Student: The target is a DUF2059 domain-containing protein from Acinetobacter: MDYKYTLSLFFGLFFFSLTSACAKPAKPETINKYLEVTHSRETFELLHEIRKAYYLELATQRVLYHIQAPTLDARLLTPQQYQVAERIAALYLKEDPIFSSSEKQYQLVFKQLQQYVSEESLLYFIEHYQTESGQILVKKNLLKELYLADHLPKLLTNYLDESKFMLYIFRDILTYKKPYTGEQ

The starting binder is: MKKISPQAKKDLKLLAKVSSYFSIWIAFGLLAGSKNFLSEEDLEEIASEFDDDELKEVFEEFSKD

Folding the sequences together gives this model.
């Protein structure tokens, strides 16, 4: 190979690299297609319900603690005490930056895909996920994400302002302040 | 035998680097779609972009079969 052929090949590699480095942001219609193919609305609804159940468990433990129950067993709560736990859980869920609703999740993921993921990459994943074998991967991914949801609550609970929620707990718990007696 | 595209790998690395509770979801979806096309070296390269050790651990656990 002589100098002219080598230089021409080098120009081709440079042009190809520059084109690859200038990836186009994902189009809205491509983002919606990706989210459809991955069954993301159904996934977001399931994750919302898992997070809601987590907050109910957390709020239940807070109420049990404040009434000085002998264990953290939700069956020790009266119906009225359980309603306090439900109200606290609803406040926790409302403040959740991701899982407060399935629609919130959809909008946030849409924005993140638009901001950080190229059109080329989404088309690549859509092509793979549309196949029968790709749909098996979508299902396996959902099952693994549901399994890891316990890790995500732990990673995200540090944003909860417990002092803000304690004001609501005190107001409601004043009728349930007495120690557990088993007679309620 | 198909390999992950260079752009898809770059986007996964970017999502790992900006990692927050918002970006992890997208990274998990893209990882699941590309898992059969990612080598162990690719997974370690992407994992190295996480600044938060707990988010890195979640990513690594998610990447297991």
């Amino acid at each position: 190979m002589d100098y002219k052929y080598t230089l021409s090949l080098f120009f081709g590699l440079f042009f190809f690299s520059l084109t690859s480095a200038c990836a186009k942001p994902a189009k809205p219609e491509t983002i919606n297609k990706y989210l459809e193919v991955t069954h993301s609305r159904e996934t977001f609804e399931l994750l919302h319900e898992i997070r809601k159940a987590y907050y109910l468990e957390l709020a239940t433990q807070r109420v049990l603690y404040h009434i000085q129950a002998p264990t953290l067993d939700a069956r020790l709560l009266t119906p009225q005490q359980y309603q306090v736990a439900e109200r606290i859980a609803a406040l926790y869920l409302k403040e959740d930056p991701i899982f407060s609703s399935s629609e919130k999740q959809y909008q946030l993921v849409f924005k993140q895909l638009q901001q950080y993921v190229s059109e080329e990459s989404l088309l690549y994943f859509i092509e793979h996920y549309q196949t029968e074998s790709g749909q098996i991967l979508v299902k396996k991914n959902l099952l693994k994400e549901l399994y890891l949801a316990d890790h995500l609550p732990k990673l995200l609970t540090n944003y909860l302002d417990e002092s803000k929620f304690m004001l609501y707990i005190f107001r409601d718990i004043l009728t349930y302040k007495k120690p557990y007696t088993g007679e309620q | 035998m198909k390999k992950i595209s260079p752009q898809a790998k770059k986007d996964l690395k970017l999502l790992a680097k900006v990692s927050s509770y918002f970006s992890i979801w997208i990274a998990f979806g893209l990882l699941a779609g590309s898992k059969n096309f990612l080598s162990e070296e690719d997974l370690e390269e992407i994992a190295s972009e996480f600044d938060d050790d707990e988010l890195k651990e979640v990513f690594e656990e998610f990447s297991k079969d």

Tutor: Every structure and binding change here is a computational prediction, not an observation.

Student: Binder L30 packs against target Y34, V117 and F125. Does L30Y improve complementarity?

Tutor: No, predicted binding worsens, and the mutant has no reliable placement on the target. Tyrosine may be too bulky or polar for this spot. We keep the starting design.

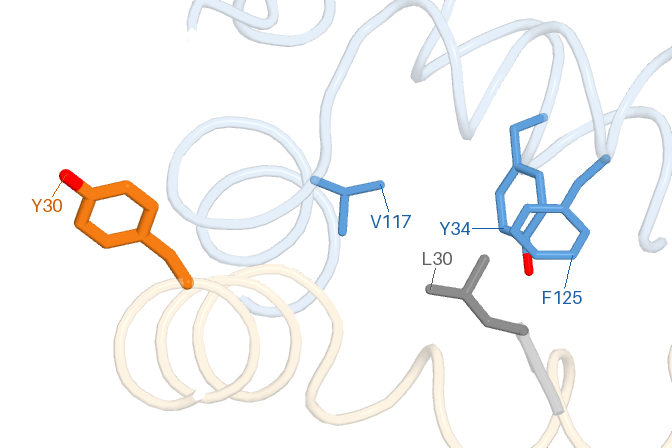
L30Y overlaid on the earlier pose near target Y34, V117 and F125, with the old side chain gray, the new orange and target residues blue. The close-ups each come from a single predicted structure, whose polar contacts are dashed; only those that persist from model to model count as bonds in the text.

Student: Binder W25 touches target F44 and L47, G33's backbone hydrogen-bonds to target Y129, and L55 grazes target L155. Is binding better or worse with W25I/G33A/L55I?

Tutor: Much better, most likely, so this becomes the running best. I25 meets target L148 and L152, A33 meets Y129, and I55 meets L156. Binder S20 also gains a hydrogen bond to target Q112. The helices may seat more snugly, though no single mutation can take the credit.

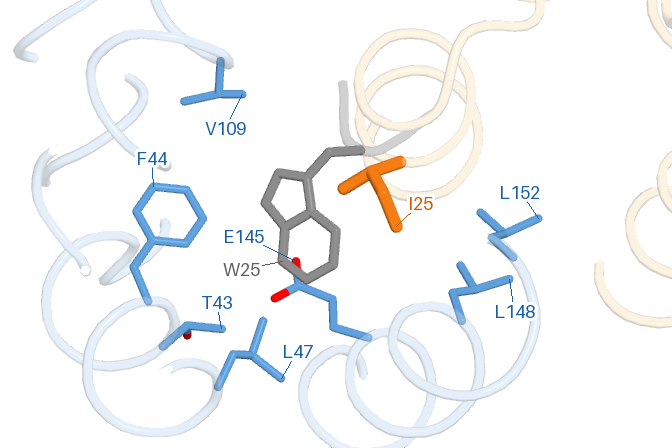
W25I with target F44, L47, L148 and L152.

Student: Binder D11 hydrogen-bonds to target S118 and S121. Does D11S favour or disfavour binding?

Tutor: The prediction strongly disfavours it, with no convincing binding arrangement. Serine is shorter and uncharged, so it probably cannot replace the carboxylate's hydrogen bonds.

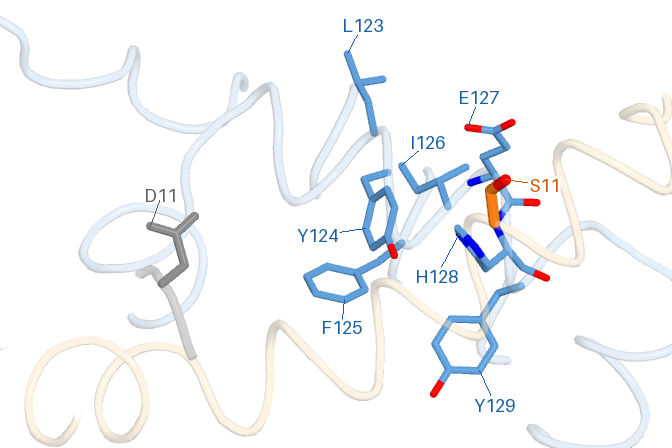
D11S overlaid on the earlier pose, with target residues L123 to Y129.

Student: Binder L15 and V18 both rest on target Y116, and L15 also on V117. What happens with L15N/V18S?

Tutor: Predicted binding gets much weaker, and the binder's position becomes uncertain. Polar replacements probably strip away the hydrophobic cover for Y116, though either could be responsible.

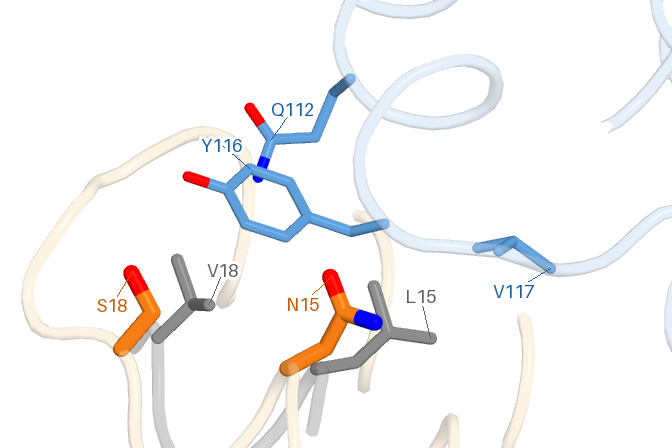
L15N/V18S with target Q112, Y116 and V117.

Student: Binder Q7 lies against target A23, S118 and E120. Should Q7Y be considered a gain-of-binding mutant?

Tutor: No, it is expected to lose binding. Y7 keeps those neighbours, but binder A8 loses contact with target F125 and its backbone hydrogen bond to S121. The ring may nudge the first helix aside.

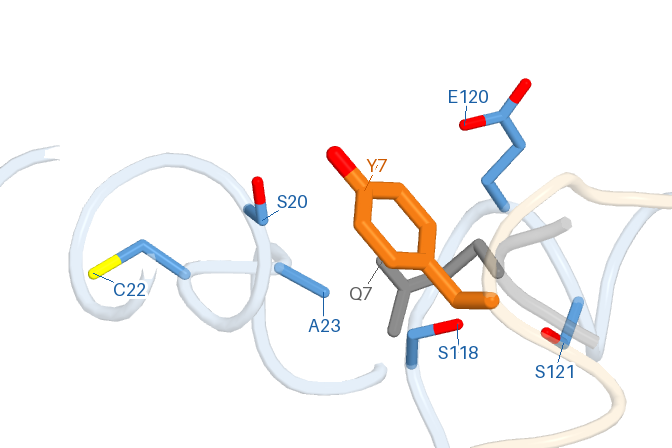
Q7Y with target A23, S118, E120 and S121.

Student: Binder F22 sits among target I98, Q105, L108, V109 and Q112, and I26 against target V109, Q112 and L113. Does F22Y/I26Y improve the fit?

Tutor: No, modelled binding worsens sharply, leaving no trustworthy pose. The added bulk and hydroxyls may overload this largely nonpolar patch, but we cannot separate the mutations here.

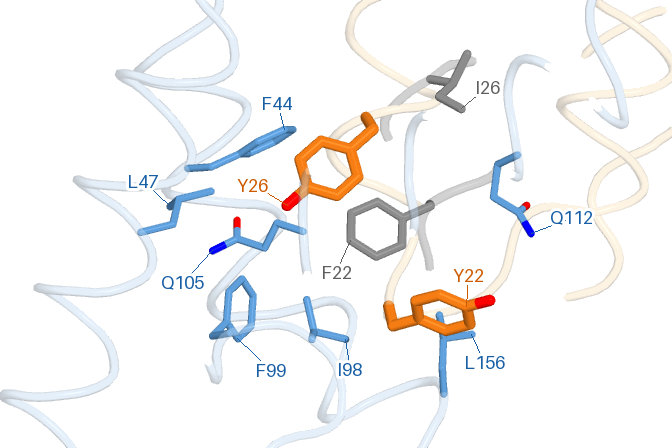
F22Y/I26Y overlaid on the earlier pose, with target I98, Q105 and Q112.

Student: Binder A33 touches target Y129, and I55 touches target L156. Better or worse with A33M/I55L?

Tutor: Much worse, most likely. M33 reaches target H128, Y129, G134 and L137, while L55 only brushes L152 and L155. Looser packing at 55 or an awkward methionine could outweigh the extra reach.

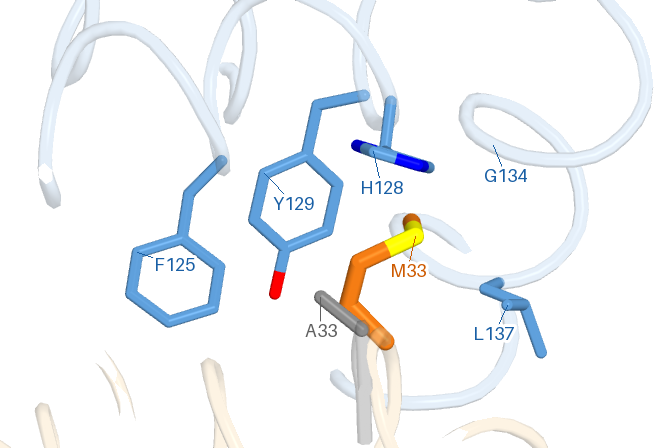
A33M with target H128, Y129, G134 and L137.

Student: Binder L14 leans on target Y116, while E60 has no lasting target contact. Does L14K/E60K favour binding?

Tutor: It favours predicted binding, and both join the running best. K14 still meets Y116, K60 stays off the interface, and binder I25 adds contact with target E145. Lysine's hydrocarbon stem can pack against a ring, but the contacts don't explain the gain.

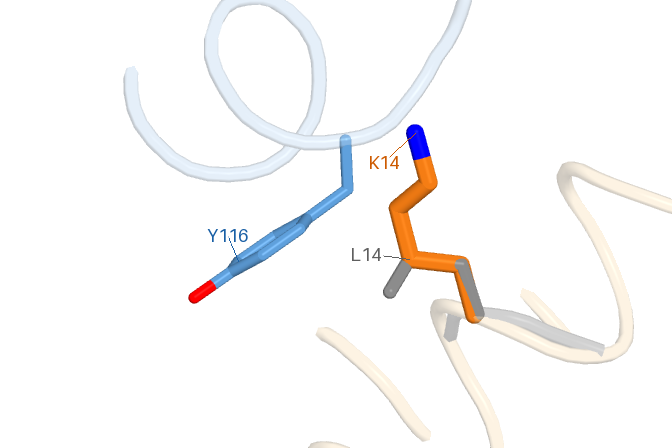
L14K beside target Y116.

Student: Binder E54 touches target L155, and F62 covers target K144, Y147 and L148. What if we go with E54Y/F62T?

Tutor: Expected binding drops steeply. Y54 hydrogen-bonds to target Y147, and binder D65 forms a salt bridge with target K144, but T62 retains only K144. The new polar contacts may not repay the lost aromatic packing.

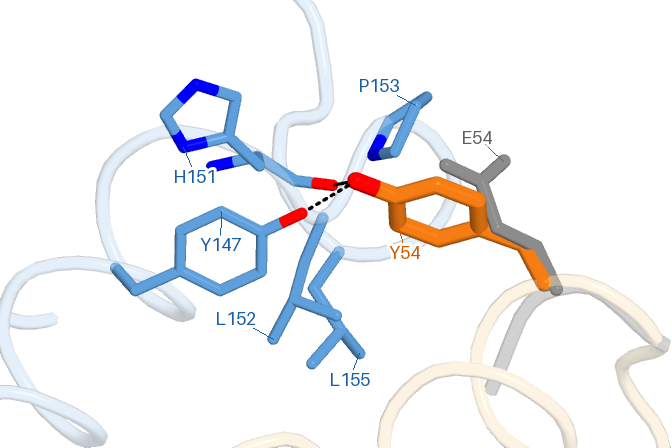
E54Y with target Y147, L152 and L155.

Student: Binder Q7 contacts target A23, S118 and E120; I25 contacts target E145, L148 and L152; and F37 contacts target H128. Is Q7I/I25Y/F37M a gain?

Tutor: No, it is a large predicted loss. I7 hardly reaches the target, Y25 trades the leucines for target F44 and V109, and M37 moves to Y124. Losing the leucine contacts is one plausible cause.

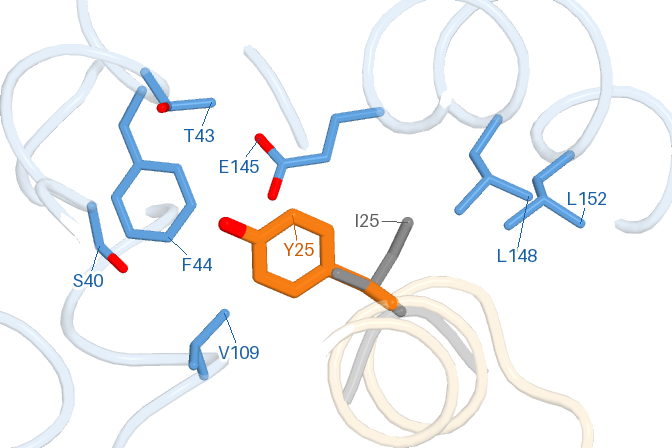
I25Y with target F44, V109, E145, L148 and L152.

Student: Binder Y21 nestles among target I98, F99, A149, L152, P153 and L156, and F37 touches target H128. Does Y21R/F37V improve complementarity?

Tutor: No, computed binding is far worse. V37 keeps H128, but the binder shifts, with R21 packing against target Y159 and making a backbone hydrogen bond there. Binder F22 loses target Q105 and L108. Charged arginine probably suits the nonpolar pocket poorly.

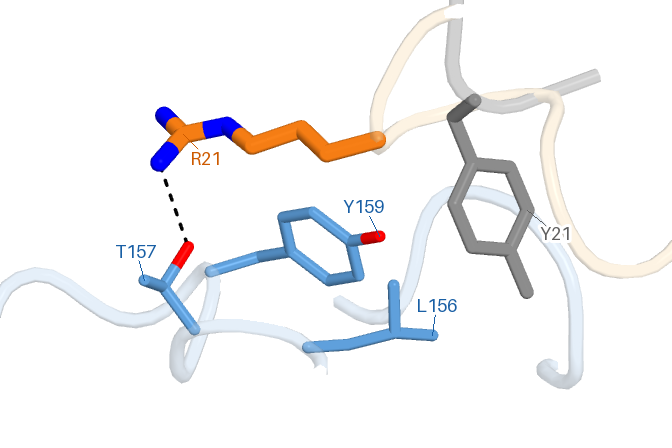
Y21R with target L156, T157 and Y159, the old binder overlaid on the new pose.

Student: Binder F22 occupies the site around target I98 and Q112, and A33 now touches target F125 and Y129. Better or worse with F22L/A33P?

Tutor: Far worse, most likely. L22 loses target Q105 and V109, and P33 loses F125. Leucine may underfill the site, and proline may distort the helix.

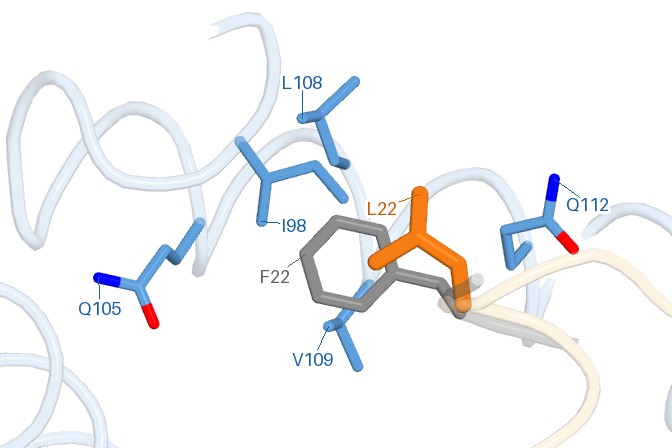
F22L with target I98, Q105, L108, V109 and Q112.

Student: Binder D11 hydrogen-bonds to target S118 and S121, A33 meets target F125 and Y129, and I55 now meets target L152. Does D11H/A33Y/I55L favour binding?

Tutor: It heavily disfavours predicted binding, and no dependable complex emerges. Losing aspartate could suffice, given D11S, though the other mutations may contribute.

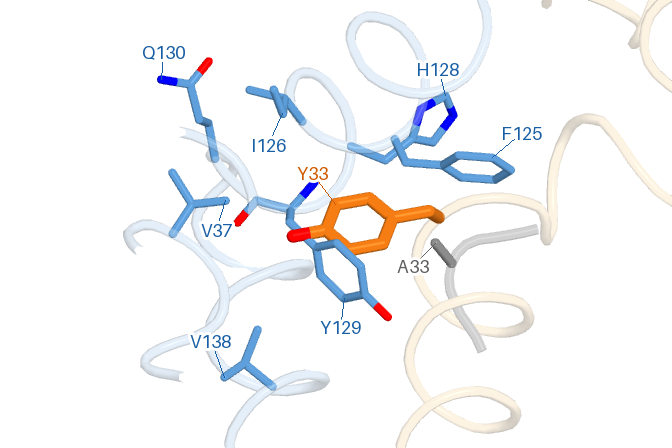
A33Y overlaid on the earlier pose, with target F125, H128 and Y129.

Student: Binder A8 touches target F125 and makes a backbone hydrogen bond to target S121, while V58 touches target Y147. What happens with A8V/V58L?

Tutor: Predicted binding improves, and both enter the running best. V8 packs against S121 and F125 without that hydrogen bond, L58 keeps Y147, and binder D65 gains a salt bridge to target K144. Slightly larger hydrophobic groups may fill gaps at either site.

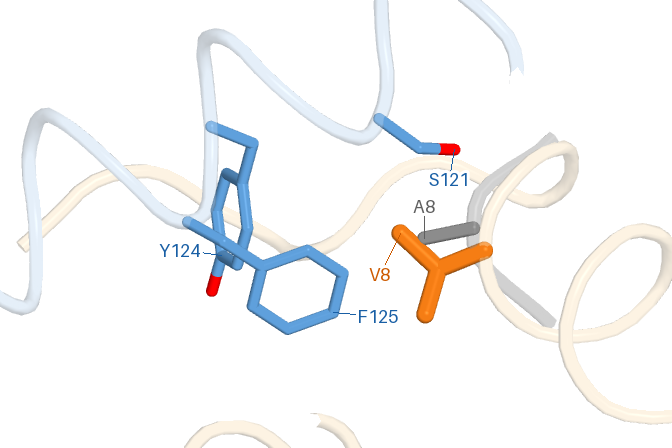
A8V with target S121, Y124 and F125.

Student: Binder F22 still sits by target I98 and Q112, and F37 now just skims target Y124. Is F22Y/F37Q a gain?

Tutor: No, predicted binding is about the same, so the running best stands. Y22 keeps phenylalanine's contacts, and Q37 hydrogen-bonds to Y124. Tyrosine seems tolerable at 22, which casts suspicion on I26Y in the earlier pair.

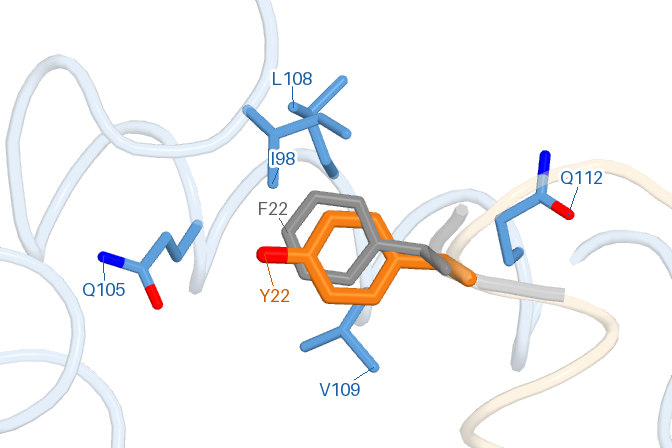
F22Y with target I98, Q105, L108, V109 and Q112.

Student: Binder A33 now contacts target F125, H128 and Y129. Does A33L improve complementarity?

Tutor: Yes, modelled binding improves, and L33 is carried forward. It keeps those contacts and adds target Y124 and a backbone hydrogen bond to Y129. Leucine appears to fill this aromatic cluster well. Methionine, proline and tyrosine all came with other mutations, so their losses don't show that the site is cramped.

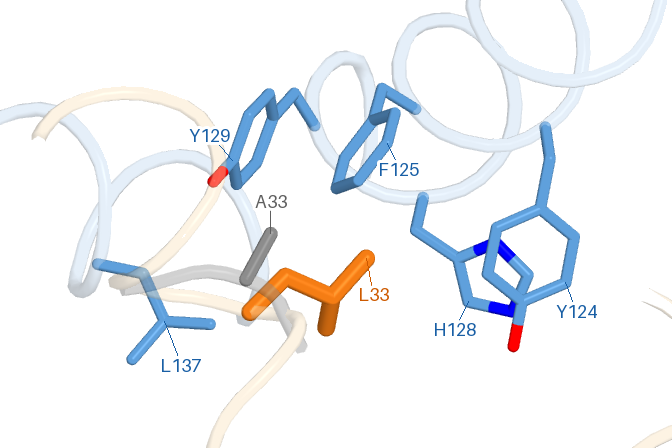
A33L with target Y124, F125, H128 and Y129.

Student: Binder K14 rests on target Y116. Better or worse with K14L?

Tutor: Worse, most likely. L14 touches Y116 too, so the contacts don't show why. This reversal does suggest that lysine contributed to the L14K/E60K gain, perhaps by offering its charge to the ring or the solvent.

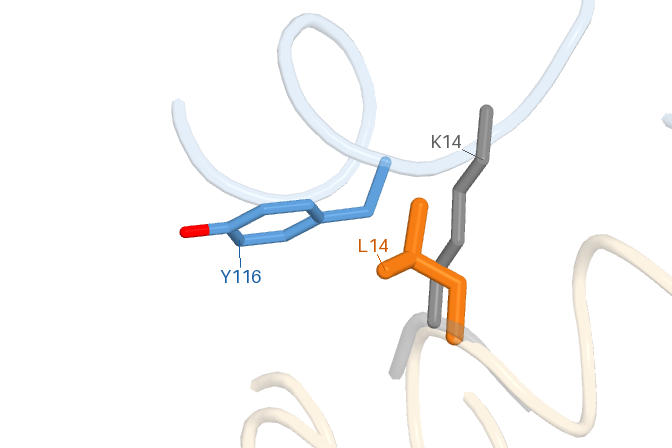
K14L beside target Y116.

Student: Binder I4 packs against target E120, S121 and Y124, and F62 against target K144. Does I4Y/F62E favour binding?

Tutor: It greatly disfavours predicted binding, with no credible docking arrangement. Glutamate might seem a natural partner for K144, but losing the ring at 62, or crowding position 4, may cost more.

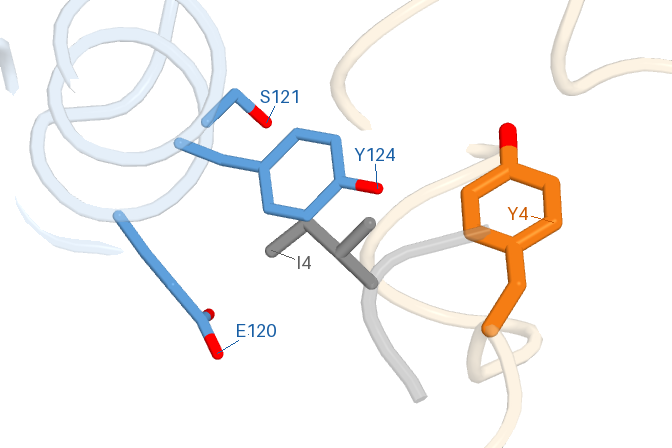
I4Y overlaid on the earlier pose, with target E120, S121 and Y124.

Student: Which design is best overall?

Tutor: The one carrying A8V/L14K/W25I/G33L/L55I/V58L/E60K, which has a confidently modelled interface and is predicted to bind far better than the start: MKKISPQVKKDLKKLAKVSSYFSIIIAFGLLALSKNFLSEEDLEEIASEFDDDEIKELFKEFSKD

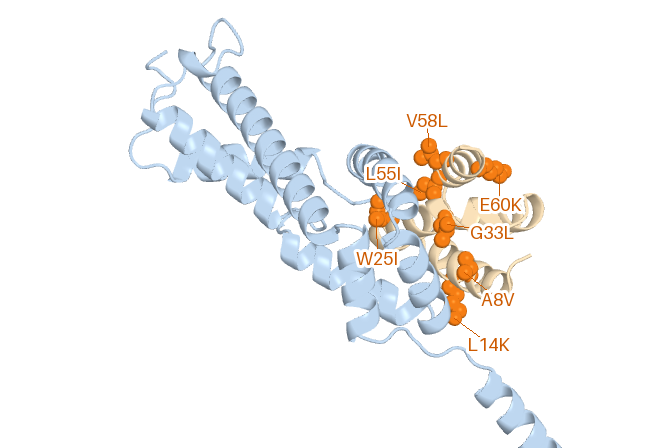
The final complex, with the target pale blue, the binder pale orange and the changed side chains as orange spheres.

Student: What does this target want from a binder?

Tutor: The predictions favour a largely hydrophobic face with a polar anchor. On the binder's first helix, keep D11 for target S118 and S121, nonpolar L15 and V18 against target Y116, and lysine rather than leucine at 14.

On the second helix, they favour aromatics at 21 and 22 around target I98, isoleucines at 25 and 26 against target L152 and L113 respectively, and leucines at 30 and 33 beside target F125. Binder V8, I55, L58 and F62 add nonpolar packing. Apart from 11, 14, 30 and 33, these preferences rest on combined mutations and are less certain.

Avoid replacing D11 or putting tyrosine at 7 or 30, and be wary of tyrosine at 25 or 26, proline at 33, and exchanging hydrophobic contacts for small polar or charged side chains.